Designing a nanobody against a thioredoxin-like protein

The target is a thioredoxin-like fold domain-containing protein from Candidatus Micrarchaeota.

Target sequence: MDPIFIEVITSPNCPHSPKALKVAREIITKCKFPVILQESSIITEEGQIRAYEFNVDSTPAILINGRVAFVGVPTADELRNAVMEVKEKEEDRNTYFF

Starting nanobody, numbered sequentially along the chain: QVQLQESGGGLEQAGDSLRLSCAASGLTSSKYLIGWFRQAPGKEREFVAYINTQLDFTYYTNSVKGRFTISRDNAKNTVYLQMNSLKPEDTAVYYCARIVPRPGSTRPGLKYYWGQGTQVTVSS

Every structure and outcome here reflects how a prediction model sees the interface, and none comes from an experiment.

1. The first design is Tyr59Leu/Pro101Ile. In CDR2, Tyr59 rests on target Ile28 and Pro34 and hydrogen-bonds to the Phe33 backbone, while Pro101 in CDR3 lies against target Phe5 and Gln38. The pair is predicted to be very harmful. Leu59 keeps only Ile28, and Ile101 adds target Glu7 to the proline's contacts. Losing the tyrosine's reach may be the problem, though neither mutation is tested alone.

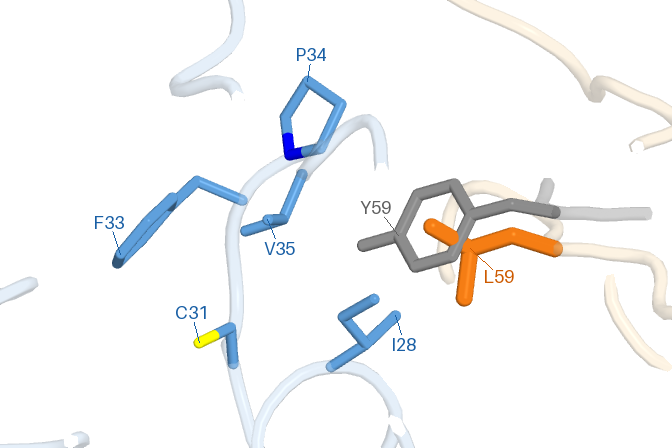
Tyr59Leu, with the old side chain gray, the new one orange and target residues, including Ile28, Phe33 and Pro34, blue. The close-ups each come from a single predicted structure, whose polar contacts are dashed; a bond that most other predictions lack is treated as absent in the text.

2. Back on the starting nanobody, Leu33Arg/Tyr112Met changes a CDR1 leucine that touches target Ile36 and a CDR3 tyrosine that grazes target Pro3. This is predicted to be severely damaging, and the nanobody cannot be placed reliably. A long, charged arginine may fit poorly against Ile36, but the methionine could also contribute.

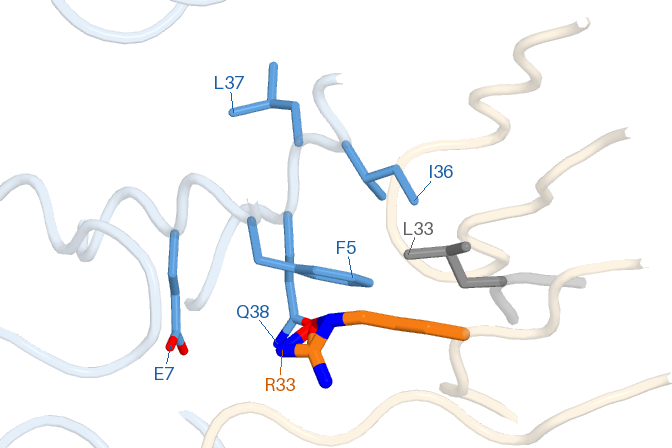
Leu33Arg among target residues including Phe5, Ile36 and Gln38.

3. Gln54Asn/Tyr59Lys alters two CDR2 residues that hydrogen-bond to the target's backbone, Gln54 at Glu39 and Tyr59 at Phe33. The combination is predicted to be highly harmful. No dependable complex emerges, so there are no new contacts to read. Shortening one side chain and putting a charge in place of the other's ring could loosen both attachments.

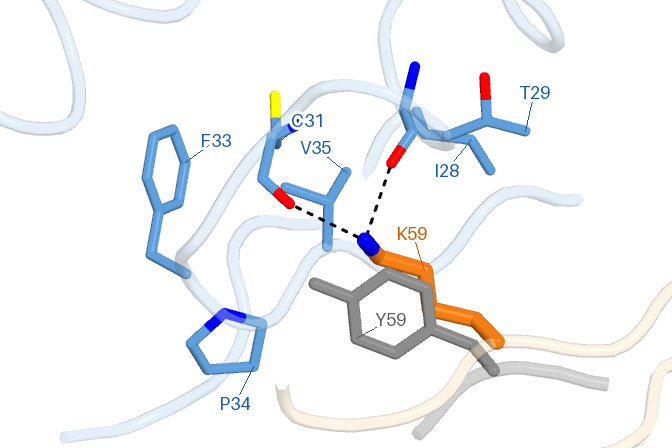
Tyr59Lys near target Ile28, Phe33 and Pro34.

4. Tyr50Gly removes a CDR2 side chain that covers target Val35 and Ile36 and hydrogen-bonds to the backbone of Val35 and Leu37. The mutation is predicted to be harmful. Gly50 makes no lasting contact, and the nanobody shifts, losing hydrogen bonds to target Arg25, Phe33 and Arg50 while gaining one to Ile28. The tyrosine probably helps position it along this target strand.

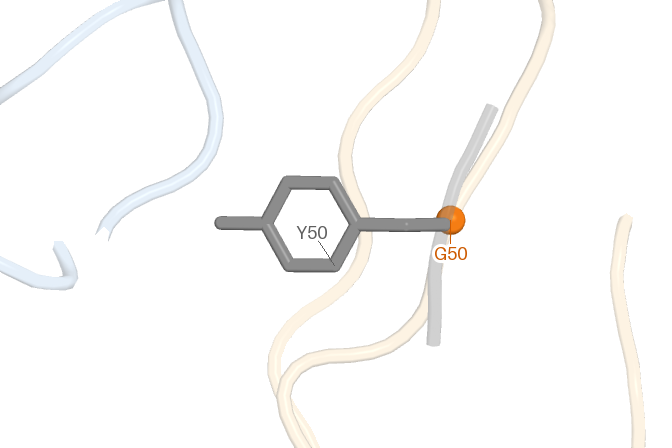
Tyr50Gly with the old binder laid onto the new pose and no target residue near enough to draw.

5. Gly109Ala adds a methyl group in CDR3, where the glycine only brushes target Phe5 and Asn65. It is predicted to be helpful, making this the best design so far. Ala109 settles against Asn65, although binder Pro108 leaves target Gly66. The methyl likely fills a small gap, and alanine may also make the loop less flexible.

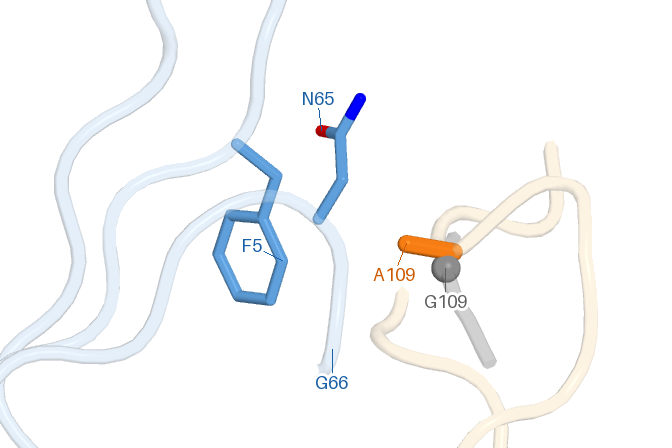
Gly109Ala with target Phe5, Asn65 and Gly66.

6. With Ala109 retained, Lys31Asn/Phe57Leu replaces a CDR1 lysine that has no consistent partner and a CDR2 phenylalanine that leans on target Ile28. Together they are predicted to be advantageous, and both carry forward. Asn31 also lacks a partner, while Leu57 meets target Leu37 and binder Leu55 picks up contact with target Gln38. A closer fit of CDR2 to the strand is plausible, but the credit cannot be divided.

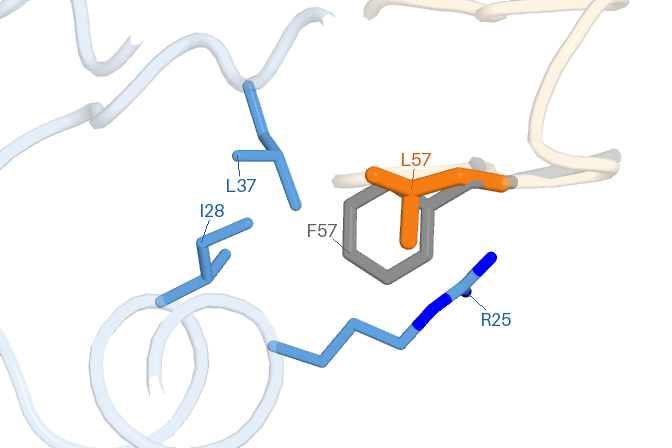
Phe57Leu beside target Arg25, Ile28 and Leu37.

7. Gln54Glu puts an acid in place of the amide that lies against target Glu39 and bonds to its backbone. Relative to design 6, it is predicted to be damaging. Glu54 holds no stable contact, and binder Pro101 loses target Gln38. A carboxylate cannot donate a hydrogen bond as the amide can, and Glu39 may repel it.

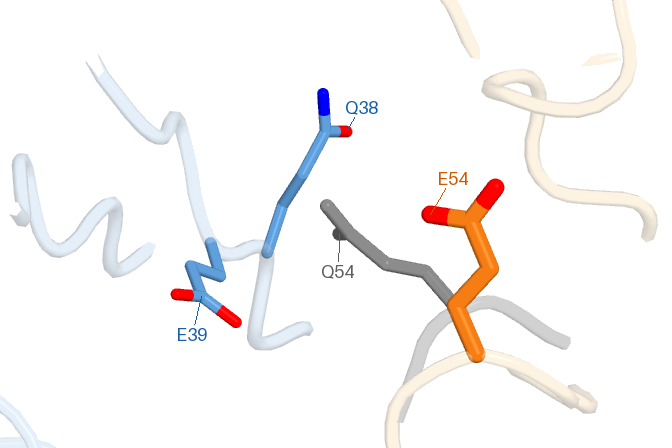
Gln54Glu next to target Gln38 and Glu39.

8. Asn52Asp changes the CDR2 residue that hydrogen-bonds to the backbone of target Leu37. The swap is predicted to be harmful. Asp52 hardly reaches Leu37, and binder Tyr50 loses its hold on target Val35. A new salt bridge from binder Arg107 to target Glu90 does not compensate. Negative charge probably sits badly beside the strand's backbone carbonyls.

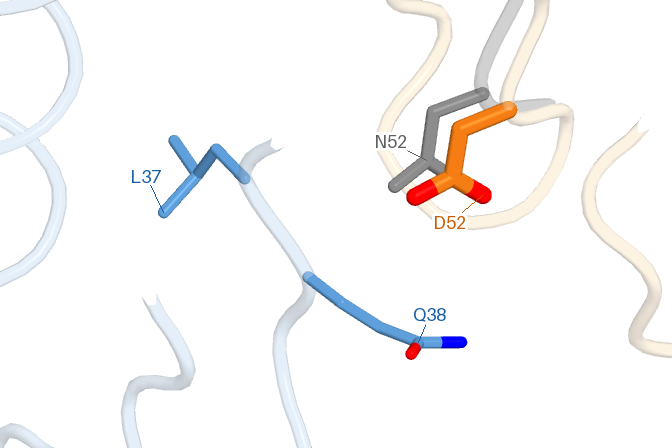
Asn52Asp with target Leu37 and Gln38.

9. Tyr59Phe takes the hydroxyl off the ring that spans target Ile28 and Pro34 and bonds to the Phe33 backbone. This is predicted to be harmless but no improvement, so Tyr59 stays. Phe59 loses the hydrogen bond yet touches all three residues, suggesting that the ring matters more here than the hydroxyl.

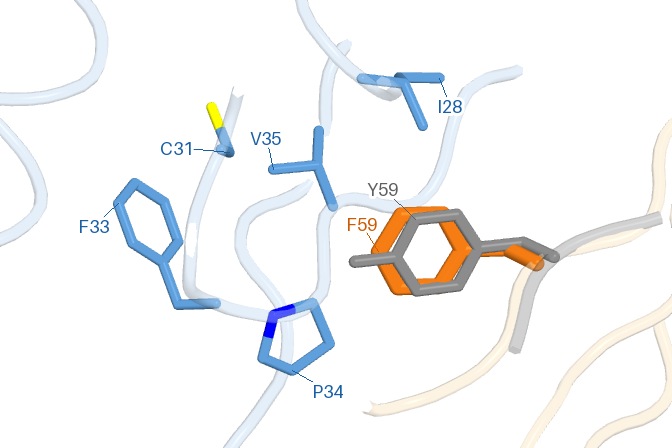
Tyr59Phe alongside target Ile28, Phe33 and Pro34.

10. Leu55Thr/Leu57Ile replaces two CDR2 leucines that contact target Leu37. Leu55 also touches target Gln38, and its backbone bonds to target Arg25. The design is predicted to be very damaging. In a shifted pose, Thr55 has no regular partner, Ile57 just skims target Ile28, and binder Tyr50 and Asn52 each lose a bond to the strand. Both new side chains branch close to the backbone, which may spoil the loop's fit.

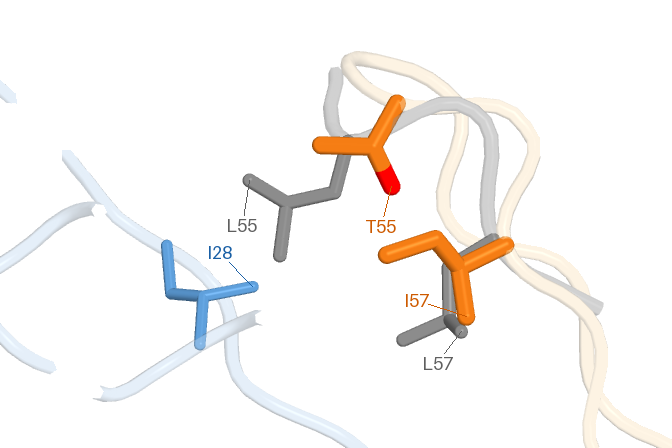
Leu55Thr/Leu57Ile and target Ile28, with the old binder laid onto the new pose.

11. Tyr59Leu/Tyr112Asp changes the tyrosine on target Ile28, Phe33 and Pro34 and the one at the fringe of target Pro3. These mutations are predicted to be strongly harmful. The nanobody moves, leaving Leu59 on target Pro34 and Val35, Asp112 without a steady contact, and binder Tyr50 detached from Val35. Both Leu59 designs fit a preference for an aromatic ring, although each carries a second mutation.

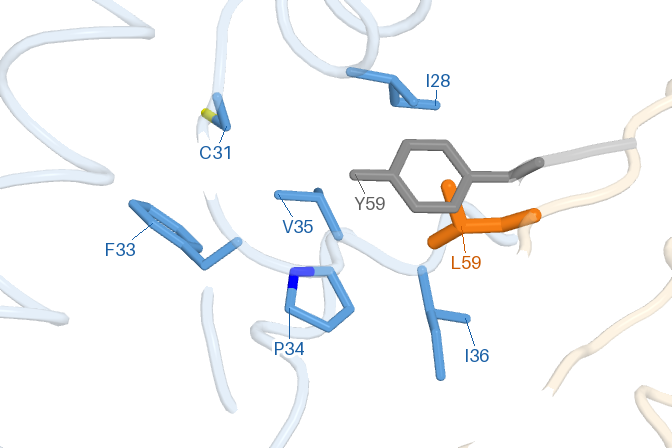
Tyr59Leu near target Ile28, Pro34 and Val35.

12. Tyr50Asn/Pro101Ile exchanges the tyrosine bound along target Val35 to Leu37 and the proline against target Phe5 and Gln38. The result is predicted to be severely damaging, with no trustworthy placement of the nanobody. Asparagine may be too short to replace the tyrosine, and losing proline may loosen CDR3, but their effects cannot be separated.

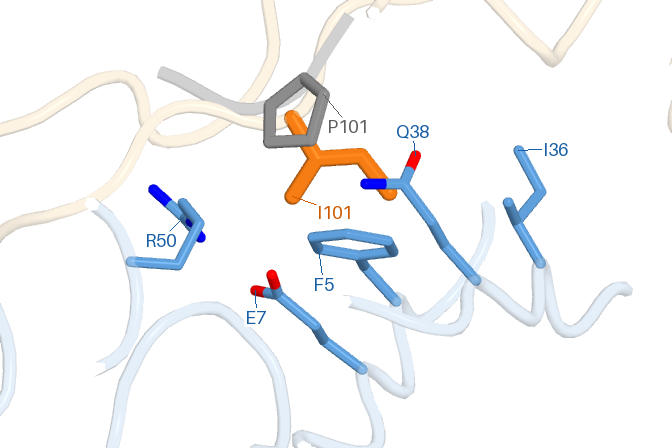
Pro101Ile laid onto the earlier design's pose, near target Phe5, Glu7 and Gln38.

13. Arg102Gly removes the side chain of a CDR3 residue whose backbone hydrogen-bonds to target Arg50. It is predicted to be tolerated, leaving things about even, and is not kept. Gly102 makes the same bond, and binder Arg107 gains a salt bridge to target Glu90. The arginine seems dispensable because the contact runs through the main chain.

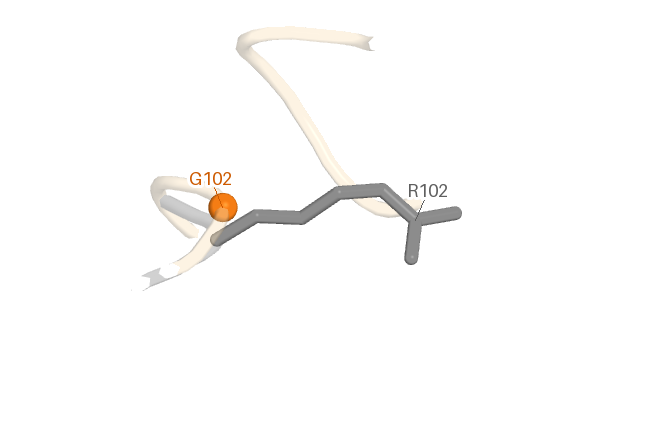
Arg102Gly, with no target residue close enough to show.

14. Tyr50Ile puts a branched hydrocarbon where the tyrosine covers target Val35 and Ile36 and makes two bonds to the strand's backbone. Against design 6, still the best design so far, it is predicted to be harmful. Ile50 retains only Ile36, and binder Pro101 loses target Gln38. Hydrophobic contact alone appears insufficient.

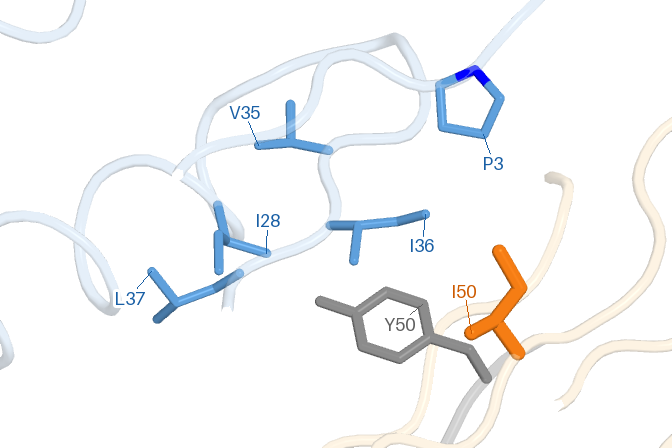
Tyr50Ile with target Val35, Ile36 and Leu37.

15. Tyr50Phe keeps the ring and drops the hydroxyl that bonds to target Val35 and Leu37. This mutation is predicted to be highly damaging. Phe50 touches only target Ile36, and packing is lost at target Gln38 and Glu39. The hydroxyl thus looks far more important here than at binder position 59. The contacts do not explain why phenylalanine fares worse than isoleucine.

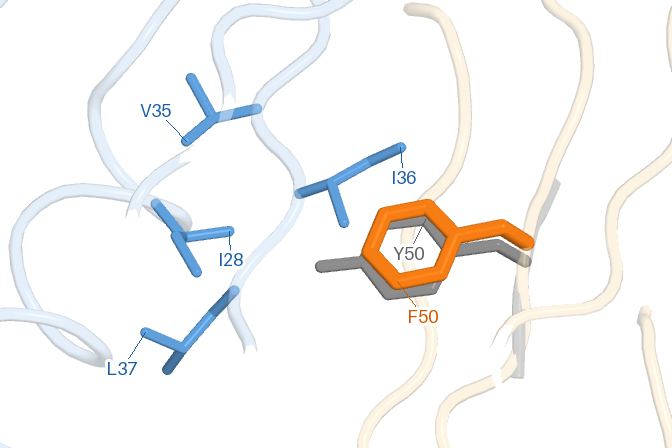
Tyr50Phe beside target Ile28, Val35, Ile36 and Leu37.

16. Tyr50Arg substitutes a flexible, charged hydrogen-bond donor for the tyrosine on target Val35 to Leu37. It is predicted to be very harmful, and no convincing binding pose is found. Arginine probably cannot match the tyrosine's geometry, and its charge would be costly to bury among these hydrophobic residues.

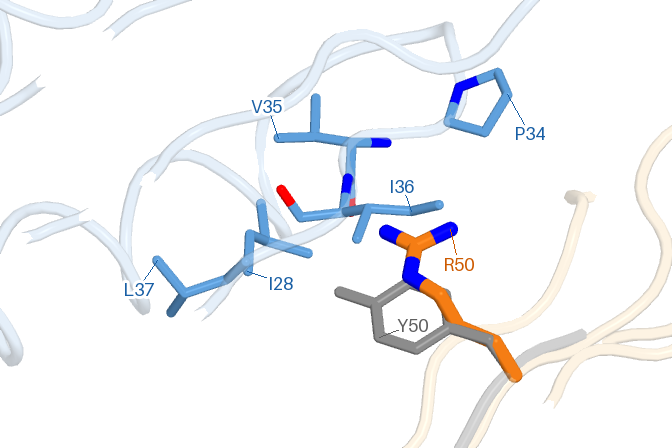
Tyr50Arg laid onto the earlier design's pose, near target Val35, Ile36 and Leu37.

17. Tyr50Trp brings a larger aromatic ring to the same contacts with target Val35, Ile36 and Leu37. The change is predicted to be strongly damaging. Trp50 touches all three and still bonds to Val35, but the Leu37 bond is gone, as is binder Pro101's contact with target Gln38. The site appears to favor tyrosine's particular size and its two hydrogen bonds.

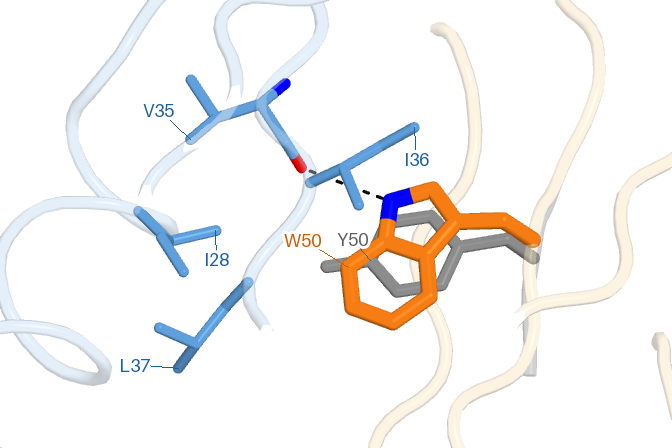
Tyr50Trp among target Ile28, Val35, Ile36 and Leu37.

18. Leu33Thr places a smaller, polar residue where the CDR1 leucine rests on target Ile36. It is predicted to be advantageous and gives the best design so far. Thr33 keeps Ile36 and hydrogen-bonds to target Gln38. As the pose shifts, binder Asn31 and Asn52 meet Gln38, and Asn31 bonds to the backbone of target Glu39, while binder Asn52 and Gln54 give up their bonds to the strand. The new CDR1 contacts seem to outweigh those losses.

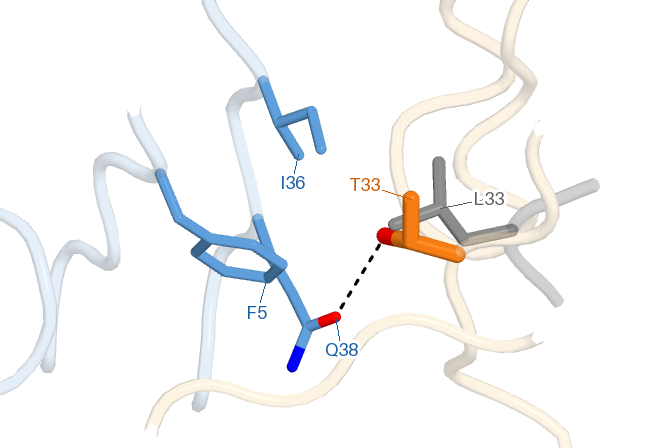
Leu33Thr with target Phe5, Ile36 and Gln38.

19. Built on design 18, Asn52Leu replaces the amide now lying against target Gln38 with a hydrophobic group. This is predicted to be severely harmful. Leu52 contacts target Ile36 instead, binder Asn31 and Thr33 lose their Gln38 interactions, and binder Tyr50 loses its bond to target Leu37. Leucine likely disrupts a polar network that a small, neutral amide suits.

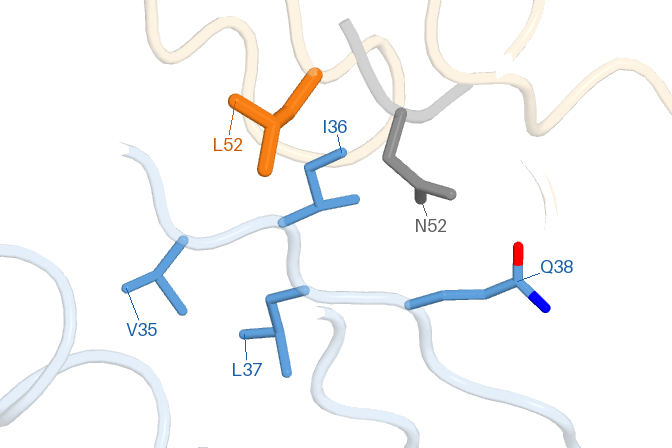
Asn52Leu near target Val35, Ile36, Leu37 and Gln38.

The best design overall is design 18, carrying Lys31Asn/Leu33Thr/Phe57Leu/Gly109Ala. It is predicted to be far better than the starting nanobody, and its interface is modelled with confidence.

Final sequence: QVQLQESGGGLEQAGDSLRLSCAASGLTSSNYTIGWFRQAPGKEREFVAYINTQLDLTYYTNSVKGRFTISRDNAKNTVYLQMNSLKPEDTAVYYCARIVPRPGSTRPALKYYWGQGTQVTVSS

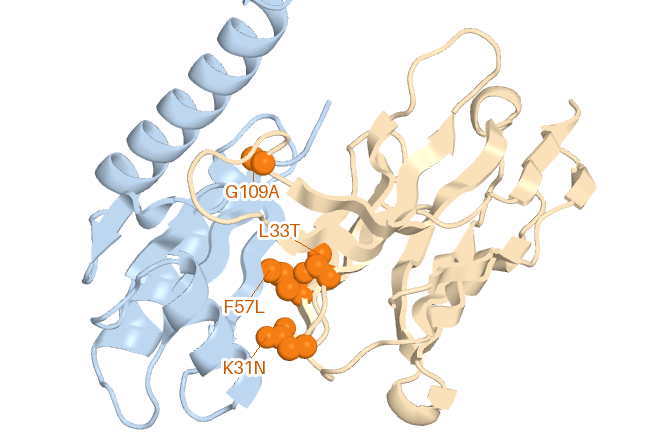
The whole final complex, with the target pale blue, the binder pale orange and the mutated side chains as orange spheres.

The predictions favor a binder that grips the target strand from Val35 to Glu39 with both hydrophobic packing and neutral hydrogen-bonding groups. Binder Tyr50 is the clearest requirement, since every replacement tried does worse. Threonine at binder position 33 serves both target Ile36 and Gln38, with binder Asn31 and Asn52 also gathered around Gln38. Leucines at binder positions 55 and 57 cover target Leu37, though they are only tested in double mutations. At binder position 59, either tyrosine or phenylalanine suits target Ile28 and Pro34.

In CDR3, the predictions prefer alanine to glycine at position 109, against target Asn65. The final model also has binder Ile99, Pro101 and Leu110 around target Phe5 and binder Arg107 paired with target Glu90, but no single mutation tests these. The binder's Arg102 side chain appears optional.

The predictions argue against acids at binder positions 52 and 54, leucine at 52, and any loss of the Tyr50 hydroxyl. With less certainty, they also discourage arginine at binder position 33, a nonaromatic residue at 59, and beta-branched residues at 55 and 57 together.